The target is a DUF1579 domain-containing protein from Paracoccaceae: MALLATALPQTATAQGSHAGQWACQMTYTELDPWGNRTSGFVRDYMMAIYPDGRFEAQGSLAGAAGVHQFRSQGQWQAQGADMIASGPEQSSDPFQMPGMQFVFTGTLQADGSMSYRYEQADPSGRYLMIRTLYACQRRG

The starting binder is a nanobody, numbered sequentially along its chain: EVQLQASGGGLVQAGGSLRLSCAASRSVSSLYYVGWYRQAPGKQRELVASIYINGIELYPDSVKGRFAISRDNAENTVYLQMNSLKPEDTAVYYCNTRRNGRDNFWGQGTQVTVSS

Predicted complex (target, then binder):
């Protein structure tokens, strides 16, 4: 089991290497013991990361309730190649709870992309229960 | 199809601490989102802590620095540690998860009463 520590204090200002325009997909998948998808959703969005520590994102979320549009803006922080971002989310989803946030985790890769993978196995370690993938390509 | 049960509430003096527990019917590390909410009489339910599957924790300013959310996979439980409690924290506390981007699952609430 691997967890990304995301609440670390940050003293650095926003880094120029993360700044830019990004085309992103985030996929969340729940799996049964046989590897079949039982639940999940996909976000497809554009994200602007600014050197001053702000971000903006907008796009779609597709899940069991259909496709909904979302926007978010907030703050991002980096430690080396890793970054985290979060901010309030406005969504066309009528079931969105108050206070829900857009959240993002990504690591700059040598090929210029940004990505992050989280997987959780069952307690015995025999089969995968959860897969979460963030994948972004720079567009400007 | 996700069952949650909140516990650990009670009567505590102002300045004291309590730890609430939210036991889940499935692994807590597999839940995309767990939130703690509270509701005082005559008020709307408000978020006081949340933890996302990637480990990000979020708190409103009213509790930041006093409350801490955590997951314990061995106990299959999400905790809310509440410190420096004030009478204003008196409320019924609930835990919640959301599945599939849509479905909300709530536990039974647990009463927290902070006396001066």
């Amino acid at each position: 089991m691997a967890l990304l520590a995301t609440a670390l204090p940050q003293t650095a200002t926003a880094q120029g290497s993360h700044a830019g325009q990004w085309a992103c997909q985030m996929t969340y998948t729940e799996l049964d013991p046989w590897g079949n998808r039982t639940s999940g959703f996909v976000r497809d969005y554009m994200m602007a990361i600014y050197p001053d520590g702000r971000f903006e994102a907008q796009g779609s979320l597709a899940g069991a309730a259909g496709v909904h549009q979302f926007r978010s803006q907030g703050q991002w922080q980096a430690q080396g190649a890793d970054m985290i971002a979060s901010g309030p989310e406005q969504s066309s989803d009528p079931f969105q709870m108050p206070g829900m946030q857009f959240v993002f985790t990504g690591t700059l890769q040598a090929d210029g992309s940004m990505s992050y993978r989280y997987e959780q196995a069952d307690p015995s370690g025999r089969y995968l229960m959860i897969r979460t993938l963030y994948a972004c390509q720079r567009r400007g | 199809e996700v069952q949650l049960q909140a516990s650990g509430g009670g009567l505590v003096q102002a300045g004291g601490s309590l730890r609430l527990s939210c036991a889940a019917s499935r692994s807590v590390s597999s839940l995309y989102y767990v939130g703690w909410y509270r509701q005082a009489p005559g008020k709307q339910r408000e978020l006081v802590a949340s933890i996302y599957i990637n480990g990000i924790e979020l708190y409103p300013d009213s509790v930041k620095g006093r409350f801490a959310i955590s997951r314990d996979n061995a106990e299959n439980t999400v905790y809310l540690q509440m410190n420096s409690l004030k009478p204003e924290d008196t409320a019924v506390y609930y835990c919640n998860t959301r599945r599939n981007g849509r479905d909300n699952f709530w536990g039974q609430g647990t009463q927290v009463t902070v006396s001066s």

All structures and changes in binding described here are computational predictions, not experimental observations.

What does S30R, in the binder's CDR1, do in the first trial?

It is expected to reduce affinity. Binder Ser30 makes a backbone hydrogen bond to target Tyr28 and rests against target Ile130. The variant cannot be placed with confidence, but a long, charged arginine may be too much for a spot that suits serine. The starting design remains the running best.

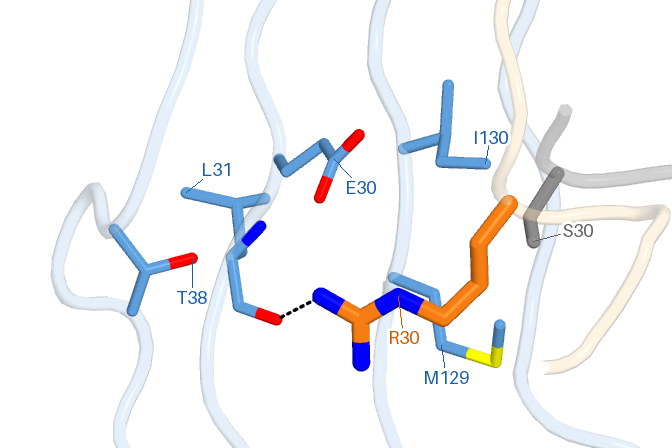
S30R, with the old side chain in gray, the new one in orange, and target residues including Glu30, Met129 and Ile130 in blue. Only one of the repeated predictions is pictured each time, with dashes for its possible hydrogen bonds; the text counts only contacts that most of the models share.

How does Y52S, in CDR2, compare with the running best?

By the model, it is less likely to bind. Binder Tyr52 lies across target Met100, Gln101 and Val103 and hydrogen-bonds to the backbone of Gln101. The variant's contacts are uncertain, though serine is probably too short to cover that surface or reach the backbone.

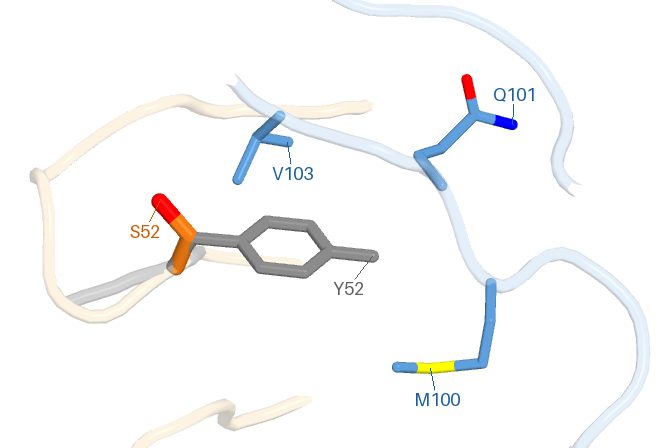
Y52S laid onto the earlier design's pose, with target Met100, Gln101 and Val103.

What follows from Y32M in CDR1?

Affinity is expected to fall. Binder Tyr32 sits against a hydrophobic patch formed by target Met26, Tyr28 and Phe41. Methionine is also hydrophobic, but a flexible chain may be a poor substitute for a flat ring among aromatic neighbours. There is no reliable structure of the variant to check this against.

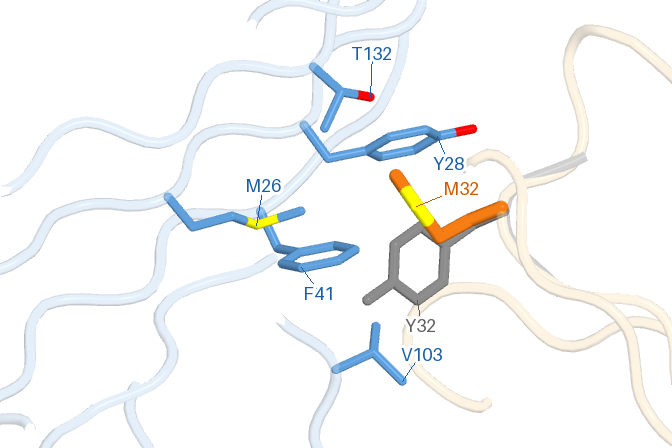
Y32M laid onto the earlier design's pose, with target residues including Met26, Tyr28 and Phe41.

Does R99S, in CDR3, help or hurt?

The model makes this variant less likely to bind. Binder Arg99 lies against target Glu30 and forms a salt bridge with it. The new arrangement is unresolved, but a neutral serine cannot supply that charge pairing, which plausibly accounts for the loss.

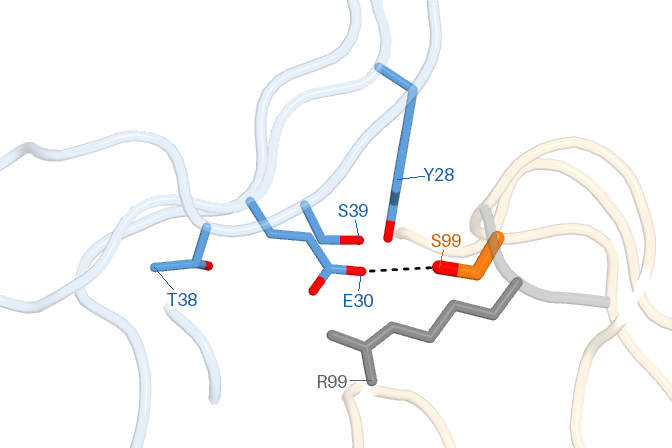
R99S with target Tyr28, Glu30, Thr38 and Ser39.

What is the effect of N100L, the next position along CDR3?

The edit is expected to reduce affinity. Binder Asn100 hydrogen-bonds to target Ser39 and the backbone of Gly40, while nestling against Ser39 and Ala64. Leucine is similar in size, but its side chain cannot make hydrogen bonds. This suggests that polarity matters here, although the variant has no dependable pose.

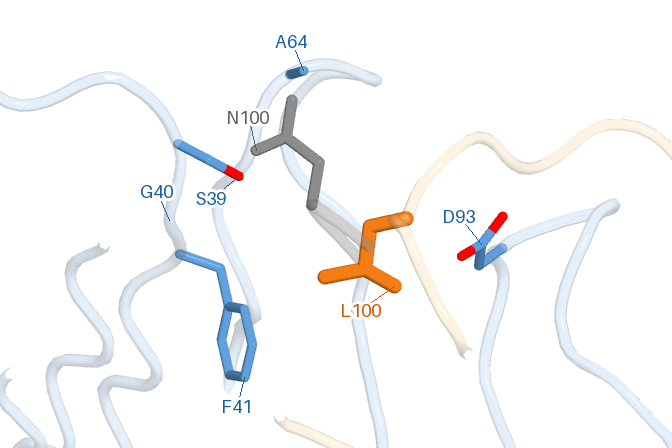
N100L laid onto the earlier design's pose, with target residues including Ser39, Gly40 and Ala64.

How does the design fare with S27T in CDR1?

It is less likely to bind, by the model. Binder Ser27 only grazes target Met129, and threonine keeps the hydroxyl while adding a methyl group. The variant's placement is uncertain, and the contacts do not explain the result.

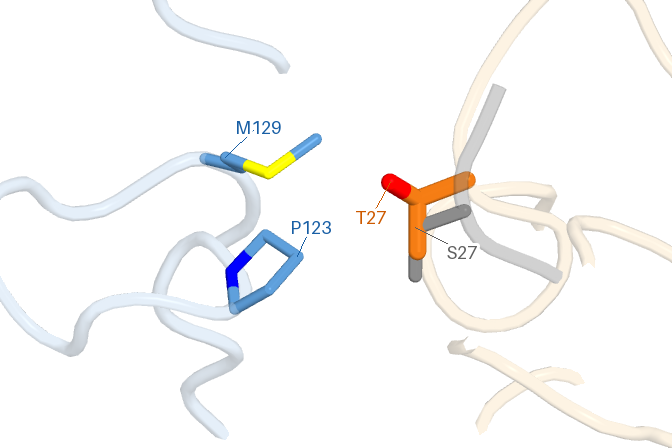
S27T with target Pro123 and Met129.

What happens with L58Q in CDR2?

Reduced affinity is expected. Binder Leu58 leans on target Gln101. A glutamine could in principle hydrogen-bond to that residue, but no trustworthy pose emerges to show it. One reading is that this position does better with a nonpolar surface for packing than with a flexible amide.

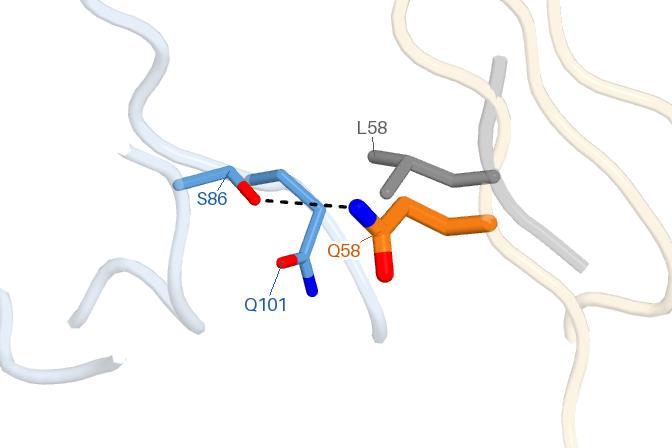
L58Q with target Ser86 and Gln101.

Which way does R102W, in CDR3, move the prediction?

The design becomes less likely to bind in the model. Binder Arg102 packs against target Ala65 and Phe95, both in loops. Tryptophan might seem suited to such nonpolar partners, but its rigid bulk may not fit where arginine can bend. Its own contacts cannot be assigned reliably.

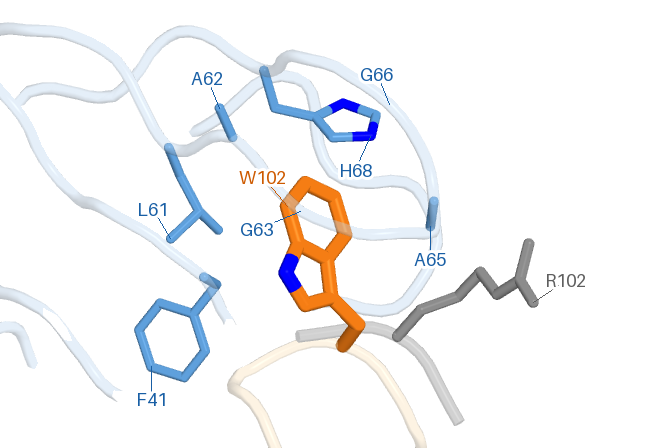
R102W with target residues including Phe41, Leu61 and Ala65.

What does S29D do in CDR1?

It is expected to reduce affinity, so the starting design is still the running best. Binder Ser29 makes a backbone hydrogen bond to target Tyr118 and also hydrogen-bonds to target Gln120. Neither partner offers a positive charge to offset aspartate's negative one, a possible cost that the variant's uncertain pose cannot confirm.

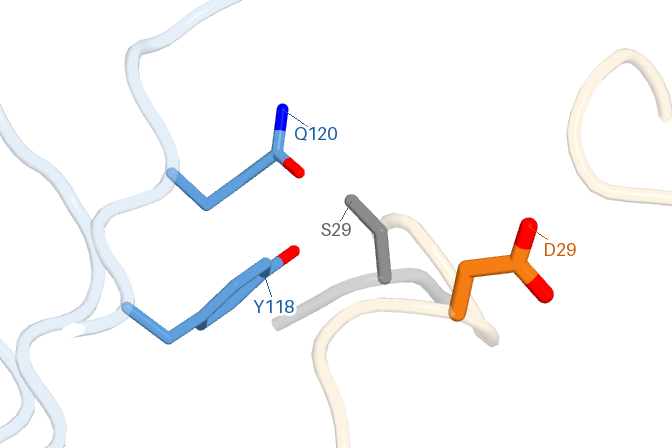
S29D with target Tyr118 and Gln120.

How does N54Q, in CDR2, turn out?

This edit is expected to enhance affinity. Binder Asn54 hydrogen-bonds to target Thr105. Gln54 keeps that bond, adds one to target Tyr134 and packs against target Tyr116, so the extra methylene seems to bring the same amide within reach of more partners. Elsewhere, binder Leu58 gains contact with target Ser86, and binder Arg99 loses its packing against target Glu30 but keeps the salt bridge. N54Q is carried forward in the running best.

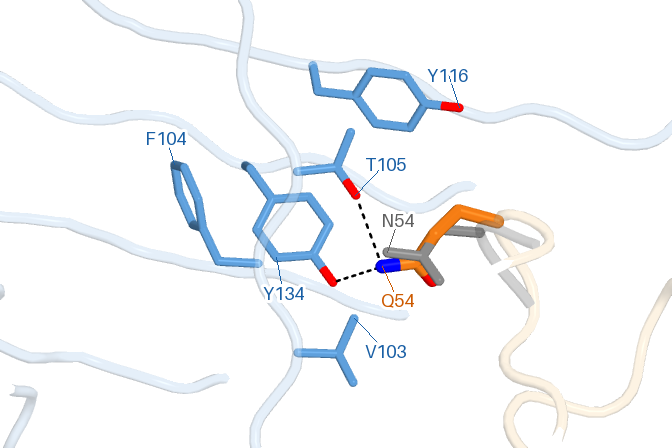
N54Q with target residues including Thr105, Tyr116 and Tyr134.

What comes of adding Y32F in CDR1?

By the model, the variant is far less likely to bind, and the edit is dropped. Phenylalanine keeps the ring that binder Tyr32 sets against target Met26, Tyr28 and Phe41, and lacks only the hydroxyl. Those packing contacts do not explain so large a loss, and the variant cannot be positioned reliably. Together with Y32M, this trial suggests a preference for tyrosine itself.

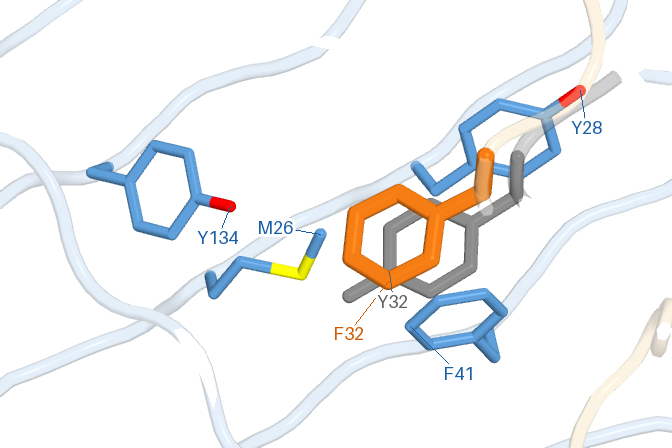
Y32F with target Met26, Tyr28, Phe41 and Tyr134.

Does L58Y, in CDR2, help or hurt?

It is expected to enhance affinity greatly. Binder Leu58 touches target Ser86 and Gln101, whereas Tyr58 rests on Gln101 alone. Nearby, binder Tyr52 picks up packing against target Met100, a contact also seen in the starting design. Against that, binder Gln54 loses its bond to target Thr105 and its contact with Tyr116, and binder Ile56 loses contact with target Ile84.

A broad ring may cover Gln101 better than leucine or glutamine can, though the contacts alone do not account for the size of the gain. The running best now carries N54Q/L58Y.

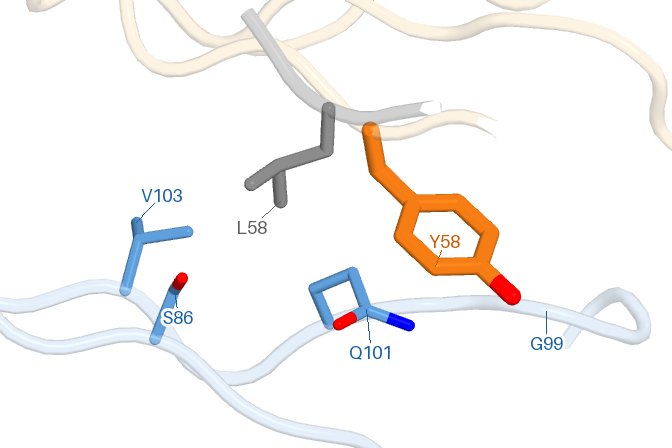
L58Y with target Ser86, Gly99, Gln101 and Val103.

What is the result of Y33I in CDR1?

A large reduction in affinity is expected, so tyrosine stays. Binder Tyr33 presses against target Met100, which Ile33 hardly reaches. Aromatic rings pair well with methionine, and the shorter, branched side chain probably leaves it poorly covered. Binder Gln54 recovers its hydrogen bond to target Thr105, but that does not make up the difference.

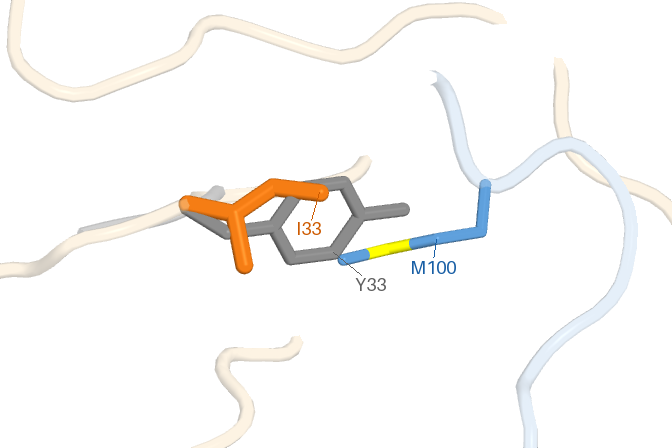
Y33I with target Met100.

How does N100L, in CDR3, fare on top of N54Q/L58Y?

The model finds it less likely to bind than the running best. Binder Asn100 hydrogen-bonds to target Ser39 and contacts Ala64, while Leu100 merely brushes target Leu61. The salt bridges from binder Arg98 to target Asp93 and from binder Arg99 to target Glu30 also disappear. Asparagine, which is retained, may therefore help hold the wider loop in place.

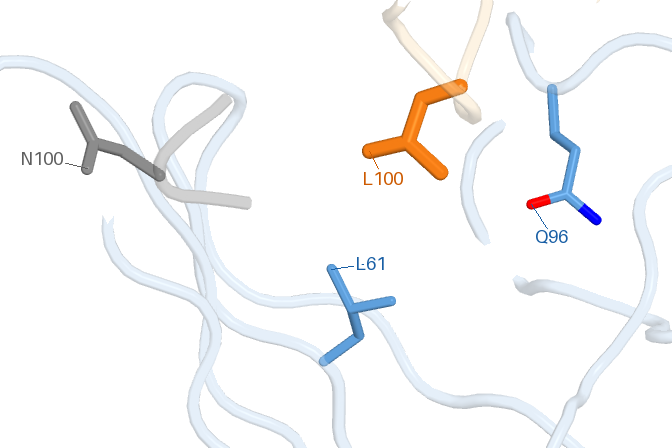
N100L with the old binder laid onto the new pose, beside target Leu61 and Gln96.

What difference does S29N make in CDR1?

The design is more likely to bind, by the model. In the running best, binder Ser29 packs against target Gln120, and Asn29 does the same. The visible change lies elsewhere, as binder Gln54 regains its hydrogen bond to target Thr105. That may contribute, but the local contacts offer no clear explanation. The running best becomes S29N/N54Q/L58Y.

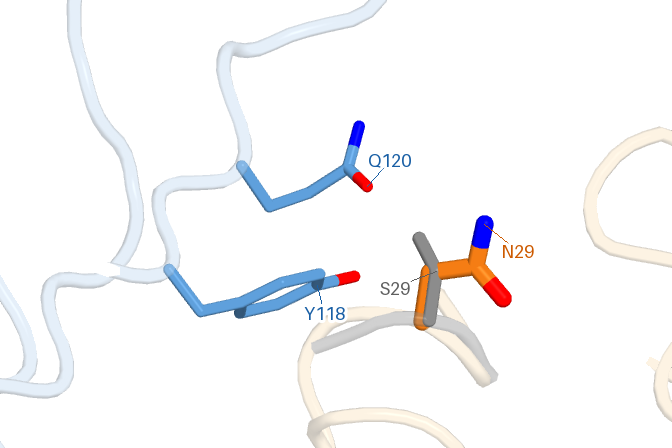
S29N with target Tyr118 and Gln120.

How does Y52M, in CDR2, compare with that design?

It is expected to reduce affinity sharply and is not kept. Binder Met52 holds on to target Val103 but gives up tyrosine's packing against target Met100 and Gln101, along with the hydrogen bond to the Gln101 backbone. Binder Gln54 also loses its bond to target Thr105 and its packing against Tyr134. A hydrophobic chain appears to do only part of tyrosine's job.

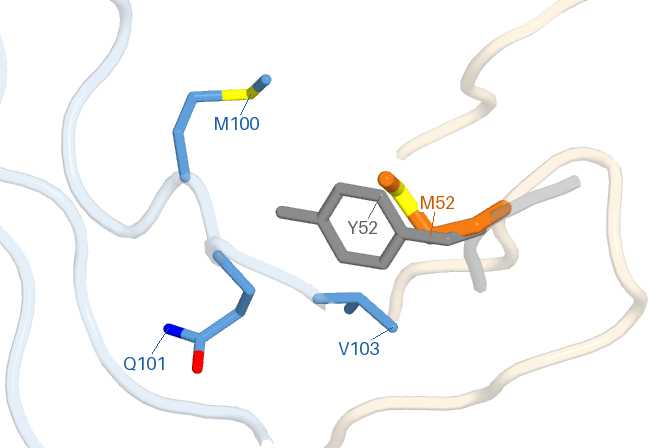
Y52M with target Met100, Gln101 and Val103.

What does Y33Q do in CDR1?

It leaves the design less likely to bind, by the model, and is set aside. Binder Gln33 still lies against target Met100, as Tyr33 does, and binder Ser27 gains contact with target Pro123. However, binder Ile53 comes away from target Tyr28, and binder Arg98 loses its salt bridge to target Asp93. Touching Met100 is apparently not enough, and the ring may also support the surrounding interface.

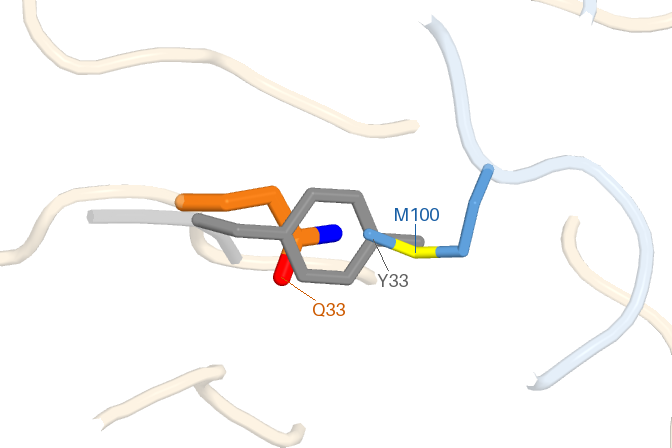
Y33Q with target Met100.

What is the effect of Y52L in CDR2?

The variant is far less likely to bind, according to the model. Leucine has neither the ring that binder Tyr52 spreads over target Met100, Gln101 and Val103 nor a hydroxyl to offer the Gln101 backbone. Its pose is uncertain, but the serine, methionine and leucine results all fit a need for tyrosine's combination of breadth and hydrogen bonding.

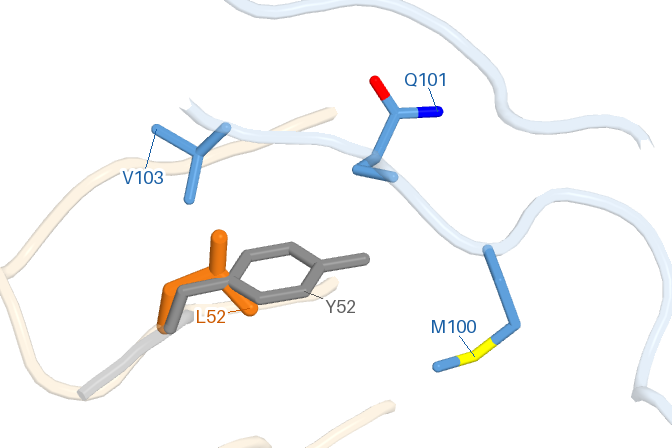
Y52L with target Met100, Gln101 and Val103.

The best design overall carries S29N/N54Q/L58Y. Its interface is predicted with confidence, and by the model it is far more likely to bind than the starting design. Its sequence is: EVQLQASGGGLVQAGGSLRLSCAASRSVNSLYYVGWYRQAPGKQRELVASIYIQGIEYYPDSVKGRFAISRDNAENTVYLQMNSLKPEDTAVYYCNTRRNGRDNFWGQGTQVTVSS

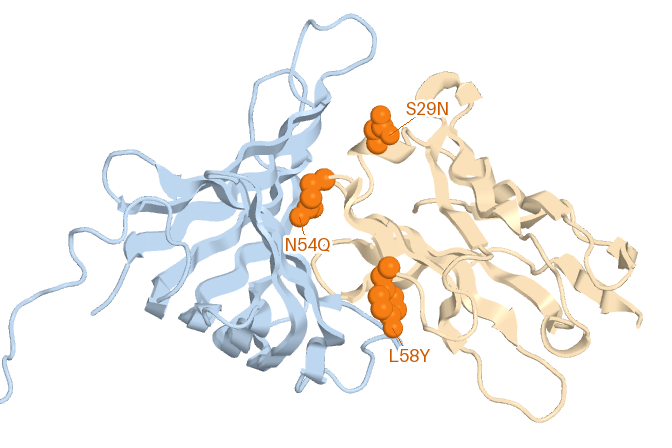
The whole final complex, with the target in pale blue, the binder in pale orange and the side chains that differ from the start as orange spheres.

Against this target, the predictions favor tyrosines laid over a largely hydrophobic surface. Binder Tyr32 covers target Met26, Tyr28 and Phe41, binder Tyr33 meets target Met100, and binder Tyr52 spans target Met100, Gln101 and Val103. Another tyrosine at binder position 58, against target Gln101, brings the largest predicted gain.

Around these rings, the predictions favor neutral amides. Binder position 54 prefers glutamine, which reaches target Thr105, Tyr116 and Tyr134. Asparagine suits binder position 29, beside target Gln120, and binder position 100, where it bonds to target Ser39 and the Gly40 backbone. Arginines answer the target's acids, with binder Arg26 and Arg99 pairing with Glu30 and binder Arg98 with Asp93. The binder's Ile53 and Ile56 add packing on the target's strands, and its Tyr37, Leu47, Asn104 and Trp106 meet the target loop from Met97 to Gly99, though no trial tests these packing residues, Arg26 or Arg98.

The predictions argue against replacing binder Tyr32, Tyr33 or Tyr52, even with phenylalanine in the case of Tyr32. They also disfavor threonine at binder position 27, aspartate at 29, arginine at 30, glutamine at 58, serine at 99, leucine at 100 and tryptophan at 102.